Researcher: The binder covers a largely helical surface of a MarR family DNA-binding transcriptional regulator from Corynebacterium, where hydrophobic side chains lie among charged ones.

The target sequence is: MLLKRVRGARITRQLDLTFNESLVLSTIRDNPGITSGDIAEHLQSDKSTISRQLATLHTRGYVDKRKRDGNHRINDLALTSAGARALEQADDTWIRLTEAQLEGWTQREKDDFLALLRKFNAPR

The starting minibinder, 68 residues long, is: SKEKEAIKKAGRILIAIIAMAANELAKAIASGDPKALKKASKQLKMATDNLERFLKDPKKYVEEKKKQ

This is the structural model for those sequences.
């Protein structure tokens, strides 16, 4: 088992953000002016799922929406200061959790894990 | 230095994101849901590609991520 599902679920309940919510926020941070439709395509996720996540993140004050040139059908998305802080806190927590999980691993085991990931993702 | 610490932290978060994506793939395999499997596989590929970009030029990677 690469990671324990129970451990991940327990930690998600203590964080302001789930892993998927943090992917949404980091996508907005890295792609200024991105639309919700582009996020759904970028993350290979349902448009309805992304729309729901964005509504939640907007309600929590983590994302701003901006209307373009009087056209209310397209919204440019940006992180708020609170959203950027929440994303950084989530990143720090995931670093700690991952390093704790890997603490008992030898360097060889870590290298083998990376090599297997590269093999899995290789074209062909 | 602050640049060295930023590079170090970027590497640590990239590995953590890969670990989380690998866990999502394991969950997708267990579920048998083809849609979840496609999503998890794509996210793992993106995470791995980002790590490879970072390893090629860590300073450039960090500079590109400093946008506000």
């Amino acid at each position: 088992m690469l990671l324990k599902r129970v451990r991940g679920a327990r930690i998600t309940r203590q964080l302001d953000l789930t892993f998927n919510e943090s992917l949404v926020l980091s996508t907005i941070r890295d792609n200024p002016g991105i639309t919700s439709g582009d996020i759904a395509e970028h993350l290979q996720s349902d448009k309805s799922t992304i729309s729901r996540q964005l509504a939640t993140l907007h309600t929590r004050g983590y994302v701003d929406k901006r209307k373009r040139d009087g056209n209310h059908r397209i919204n440019d998305l940006a992180l708020t200061s609170a959203g950027a802080r929440a994303l950084e806190q989530a990143d720090d927590t995931w670093i700690r959790l991952t390093e704790a999980q890997l603490e008992g691993w030898t360097q060889r085991e870590k290298d083998d894990f990376l090599a297997l990931l590269r093999k899995f993702n290789a074209p062909r | 230095s602050k640049e060295k610490e930023a590079i170090k932290k970027a590497g640590r978060i990239l590995i953590a994101i890969i670990a989380m994506a690998a866990n999502e793939l394991a969950k997708a395999i267990a579920s048998g849901d083809p849609k979840a499997l496609k999503k998890a596989s794509k996210q793992l590929k993106m995470a791995t590609d980002n790590l490879e970009r970072f390893l090629k030029d860590p300073k450039k990677y960090v500079e590109e991520k400093k946008k506000q």

Modeller: All structures and changes in binding here come from computation, not measurement. Each round edits the best binder so far, called the reference.

Researcher: What do Leu51Ile and Lys65Glu do together?

Modeller: They score far below the starting design and are dropped. Binder Leu51, in helix 2, only grazes target Leu114, while binder Lys65, in helix 3, forms a salt bridge with target Asp30. The edited binder cannot be placed reliably. Glutamate facing aspartate suggests repulsion, but neither edit is tested alone.

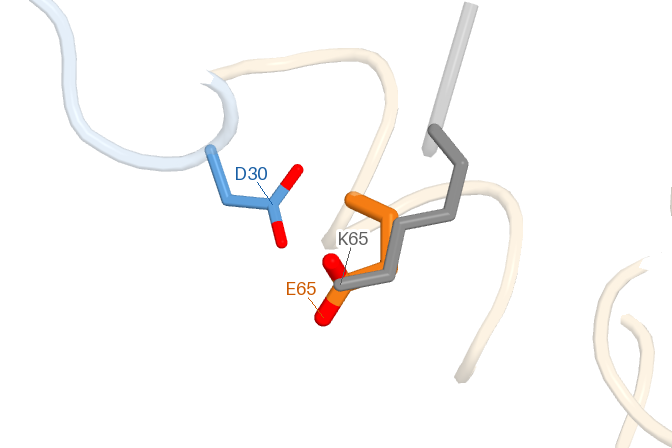
Lys65Glu near target Asp30, with the old side chain gray, the new one orange and target residues blue. Here and below, any dashes link polar atoms that lie close in one sampled model; the text follows the consensus of the predictions, so the two can differ.

Researcher: What about Ser41Ile with Gln43Tyr, both in helix 2?

Modeller: The pair is predicted to weaken binding, so the reference stays. Binder position 41 only brushes target Phe120 either way. Binder Tyr43 rests against target Leu23 and Leu43, which the glutamine hardly reaches, and binder Lys39 and Lys45 gain hydrogen bonds. These added contacts do not explain the decline.

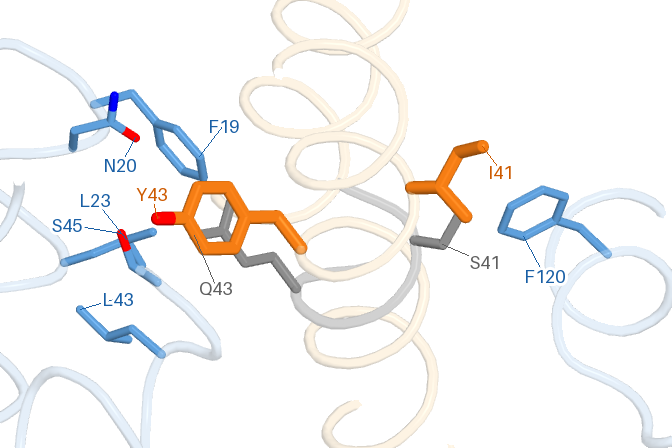
Gln43Tyr and Ser41Ile with target Leu23, Leu43 and Phe120.

Researcher: And Lys27Gln, in helix 1?

Modeller: It scores about level with the reference and is not kept. Neither side chain holds a steady target contact, so the charge seems dispensable. Binder Lys65 stops lying against target Asp30, at no apparent cost.

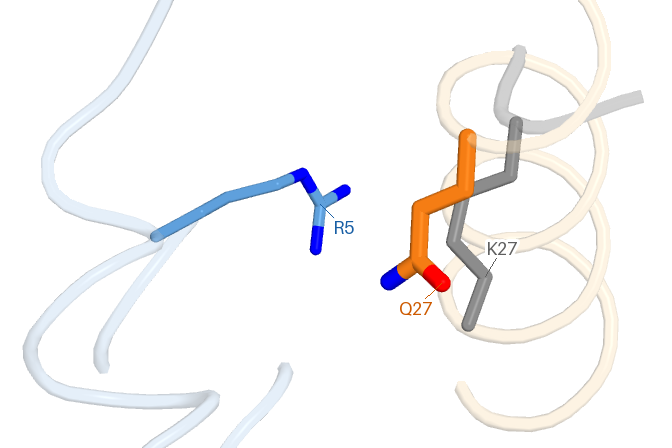
Lys27Gln near target Arg5.

Researcher: How does Lys27Arg fare?

Modeller: It is predicted to be tolerated, without gain. Arginine also finds no lasting partner on the target, which fits a position outside the interface. Lysine stays.

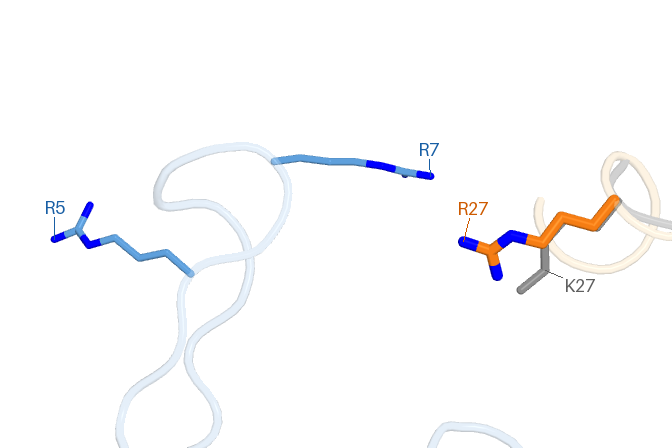
Lys27Arg near target Arg5 and Arg7.

Researcher: What happens with Ile13Leu, also in helix 1?

Modeller: This design is predicted to bind more tightly and becomes the reference. Both side chains lie against target Asp91 and Ile95, so the partners do not explain the gain. Leucine branches farther from the backbone, and may fit better or favor the helix.

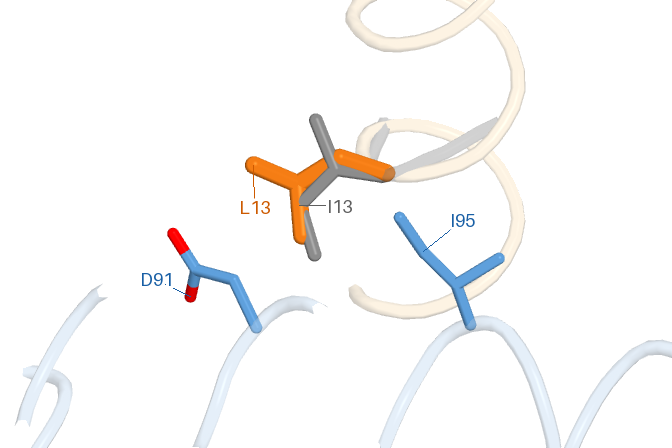
Ile13Leu beside target Asp91 and Ile95.

Researcher: And Gln68Asn, at the binder's C-terminus?

Modeller: Predicted binding is essentially unchanged, so glutamine stays. It skims target Arg29 and Asp30, whereas asparagine hydrogen-bonds to the backbone of target Asp30 and touches target Pro32. Meanwhile binder Lys35 loses its salt bridge to target Asp46, perhaps offsetting that.

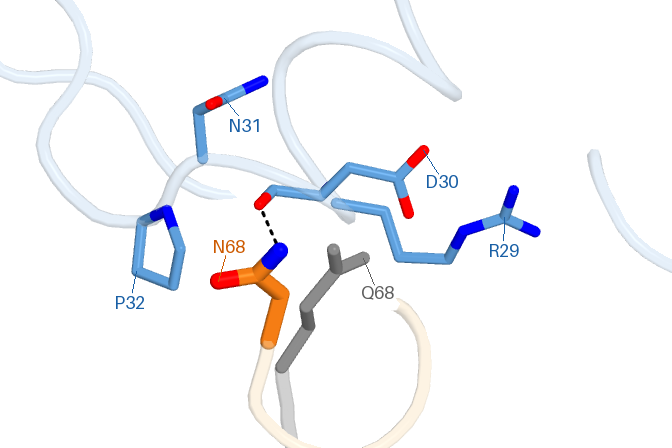
Gln68Asn with target Arg29, Asp30 and Pro32.

Researcher: What does Ile17Tyr do in helix 1?

Modeller: It is predicted to strengthen binding and is carried forward. The isoleucine has no stable target contact. Tyrosine reaches target Phe19, Leu23 and Trp94, and also touches and hydrogen-bonds to target Asp91. Its ring probably covers unused hydrophobic surface while its hydroxyl finds a polar partner.

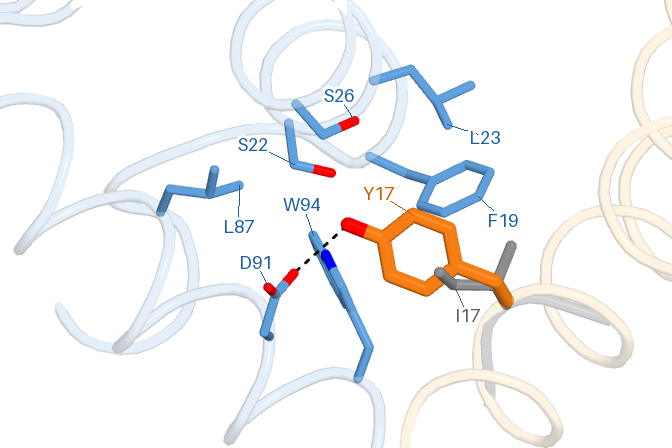
Ile17Tyr among target Phe19, Leu23, Asp91 and Trp94.

Researcher: What about Ala16Lys together with Gln68Asn?

Modeller: That combination is predicted to be severely damaging and is discarded. In the reference, binder Ala16 nestles against target Trp94, Ile95 and Thr98, and binder Gln68 touches target Asp30. With the edits, no dependable arrangement of the complex emerges. Gln68Asn was neutral earlier, which casts suspicion on the lysine.

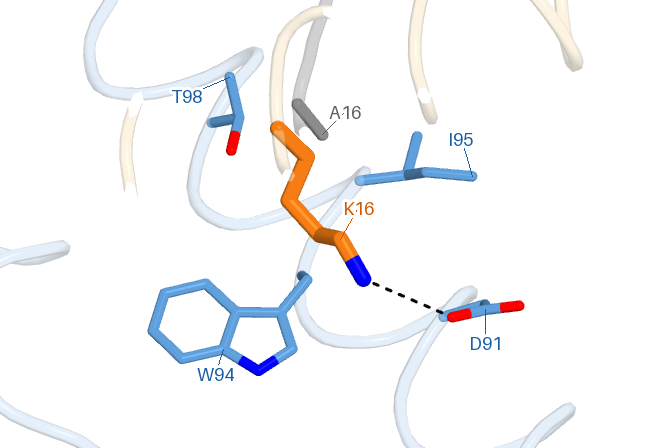
Ala16Lys beside target Trp94, Ile95 and Thr98.

Researcher: And Ala16Lys alone?

Modeller: It too scores far below the reference, again without a trustworthy placement, so the lysine is enough to cause the drop. The snug, mostly nonpolar site that holds alanine's methyl group probably cannot take a long, charged side chain. Alanine stays.

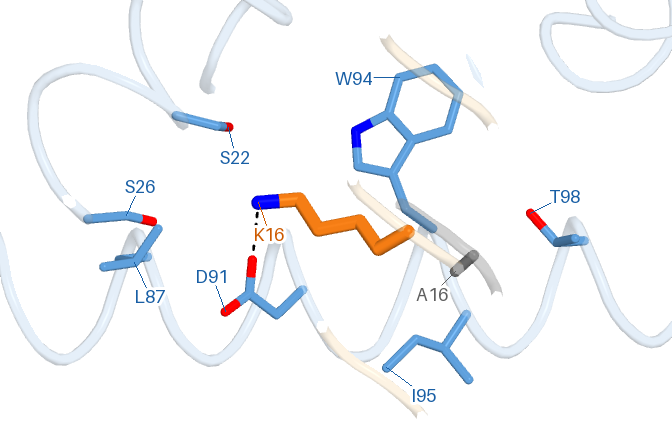
Ala16Lys with target Leu87, Asp91, Trp94, Ile95 and Thr98.

Researcher: How do Leu13Ala and Gln43Ser fare together?

Modeller: The binder is predicted to bind much more weakly, and neither edit is kept. Binder Ala13 still touches target Ile95 but loses target Asp91. Binder Gln43 by now leans on target Leu23 and hydrogen-bonds to the backbone of target Leu43; serine loses that bond and scarcely reaches the leucine at 23. Other contacts shift too. Both shortened side chains plausibly leave gaps, though their shares cannot be separated.

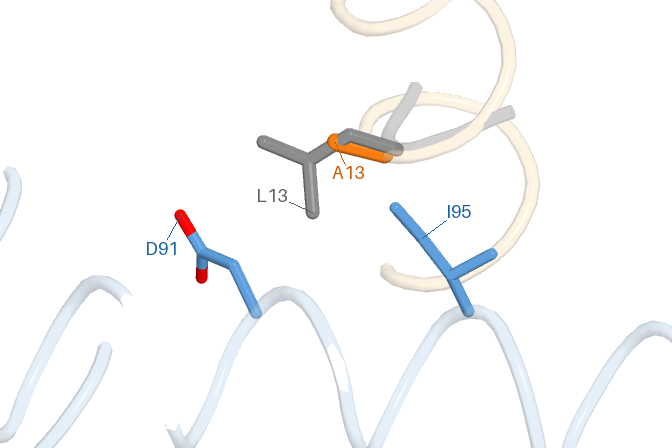
Leu13Ala beside target Asp91 and Ile95.

Researcher: What about Ala19Val, in helix 1?

Modeller: It is predicted to be advantageous and joins the reference. Valine keeps alanine's contact with target Thr98 and extends to target Leu102, probably filling a little spare hydrophobic space. Nearby, binder Met20 gains target Thr98, and binder Asn23 hydrogen-bonds to target Gln101.

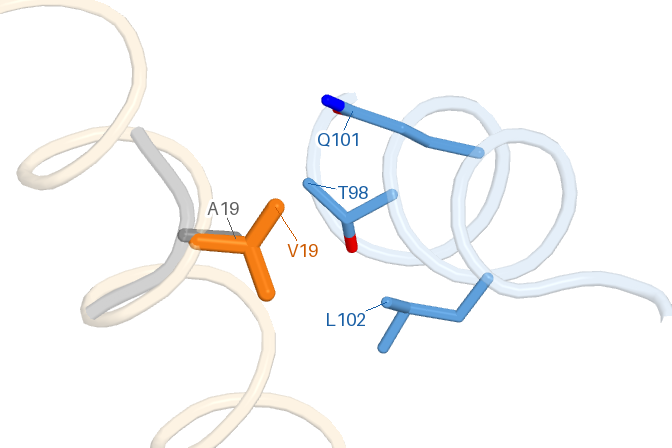
Ala19Val with target Thr98, Gln101 and Leu102.

Researcher: And Glu5Lys, near the start of helix 1?

Modeller: It scores much the same as the reference and is left out. Neither residue engages the target, which likely explains why reversing the charge matters so little.

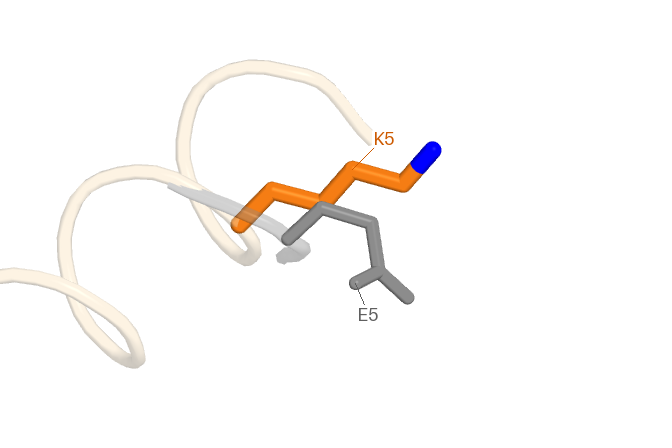
Glu5Lys, with no target residue close enough to be drawn.

Researcher: What does Leu44Phe do in helix 2?

Modeller: It is predicted to weaken binding sharply, so leucine stays. Leucine sits against target Leu117 and Phe120, while phenylalanine keeps only the latter. Despite some new contacts elsewhere, binder Met20, Asn23 and Leu25 lose theirs with target Thr98, Gln101 and Phe120, respectively. The bulkier ring may be pushing helix 1 out of position.

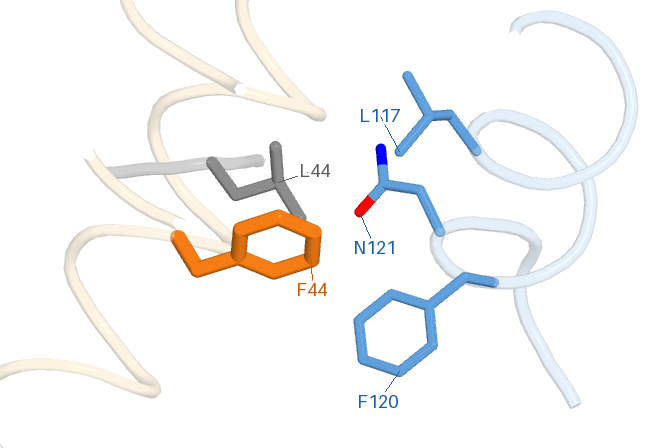
Leu44Phe with target Leu117, Phe120 and Asn121.

Researcher: What about Gln68Met?

Modeller: It is predicted to be neutral and is not adopted. Methionine rests on target Asp30 just as glutamine does, so this end of the binder seems indifferent to polarity.

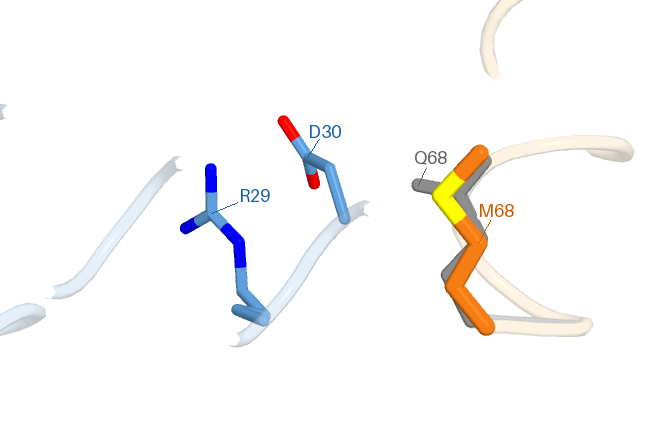
Gln68Met near target Arg29 and Asp30.

Researcher: And Leu25Trp, in helix 1?

Modeller: This edit is predicted to be tolerated, but no better, so the reference stands. Both side chains meet target Phe120. There is apparently room for the larger ring, but it finds no further partner.

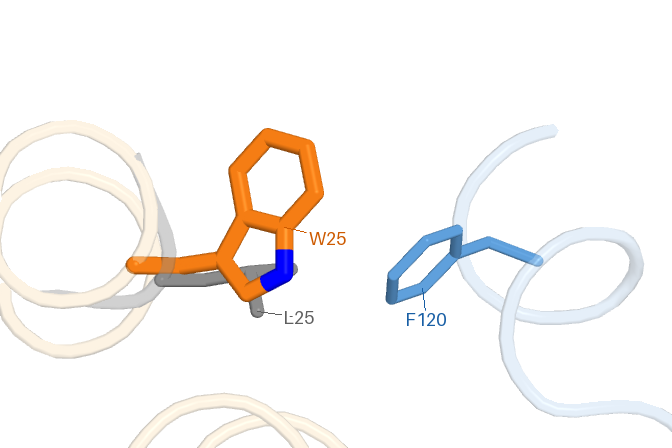
Leu25Trp beside target Phe120.

Researcher: What do Ile15Phe in helix 1 and Thr48Asp in helix 2 do?

Modeller: Together they score above the reference, and both are kept. Binder Ile15 only grazes target Leu102, while phenylalanine lies against target Lys110, perhaps along its hydrocarbon stem. Binder position 48 trades threonine's hydrogen bond to target Asn121 for a salt bridge with target Arg118. Binder Ala22 gains target Phe113 and Leu117, and binder Ile29 gains target Phe120, which binder Leu44 loses. Either edit could account for the improvement.

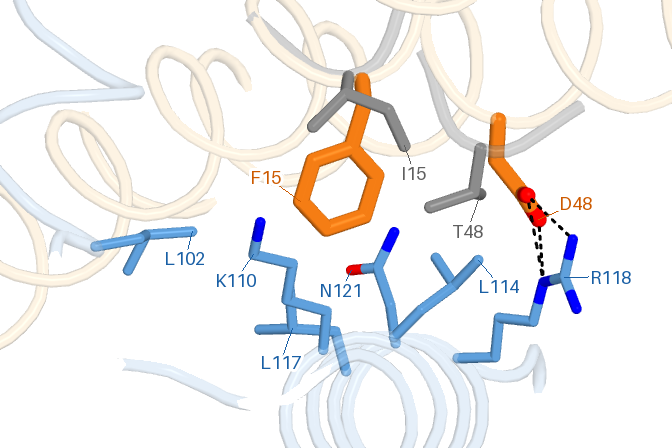
Ile15Phe and Thr48Asp with target Leu102, Lys110, Arg118 and Asn121.

Researcher: Which design is best overall?

Modeller: That one, carrying Ile13Leu, Ile15Phe, Ile17Tyr, Ala19Val and Thr48Asp. It scores far above the start, and its interface is predicted with confidence.

Its sequence is: SKEKEAIKKAGRLLFAYIVMAANELAKAIASGDPKALKKASKQLKMADDNLERFLKDPKKYVEEKKKQ

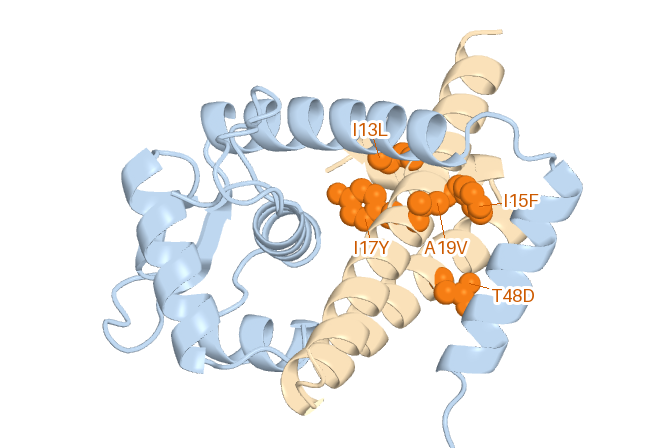
The whole final complex, with the target pale blue, the binder pale orange and side chains that differ from the start as orange spheres.

Researcher: So what does this target want from a binder?

Modeller: The predictions favor a closely fitted, mostly hydrophobic face on helix 1. On the binder, that means leucine at 13 against target Ile95, a small alanine at 16 against target Trp94, Ile95 and Thr98, and valine at 19 by target Thr98. Tyrosine at binder position 17 suits target Phe19, Leu23 and Trp94 while bonding to target Asp91. In helix 2, leucine at 44 suits target Leu117.

Around this core, the modelled charges are complementary: binder Lys9, Arg12 and Lys65 pair with target Asp92, Glu99 and Asp30, and binder Asp48 and Glu52 with target Arg118. Binder Asp48 and Phe15 are supported only as a pair.

The predictions argue against lysine at binder position 16, phenylalanine at 44, and shortening 13 and 43 together. They also disfavor Leu51Ile with Lys65Glu, and Ser41Ile with Gln43Tyr. Binder positions 5, 25, 27 and 68 accept the substitutions tried but gain nothing from them.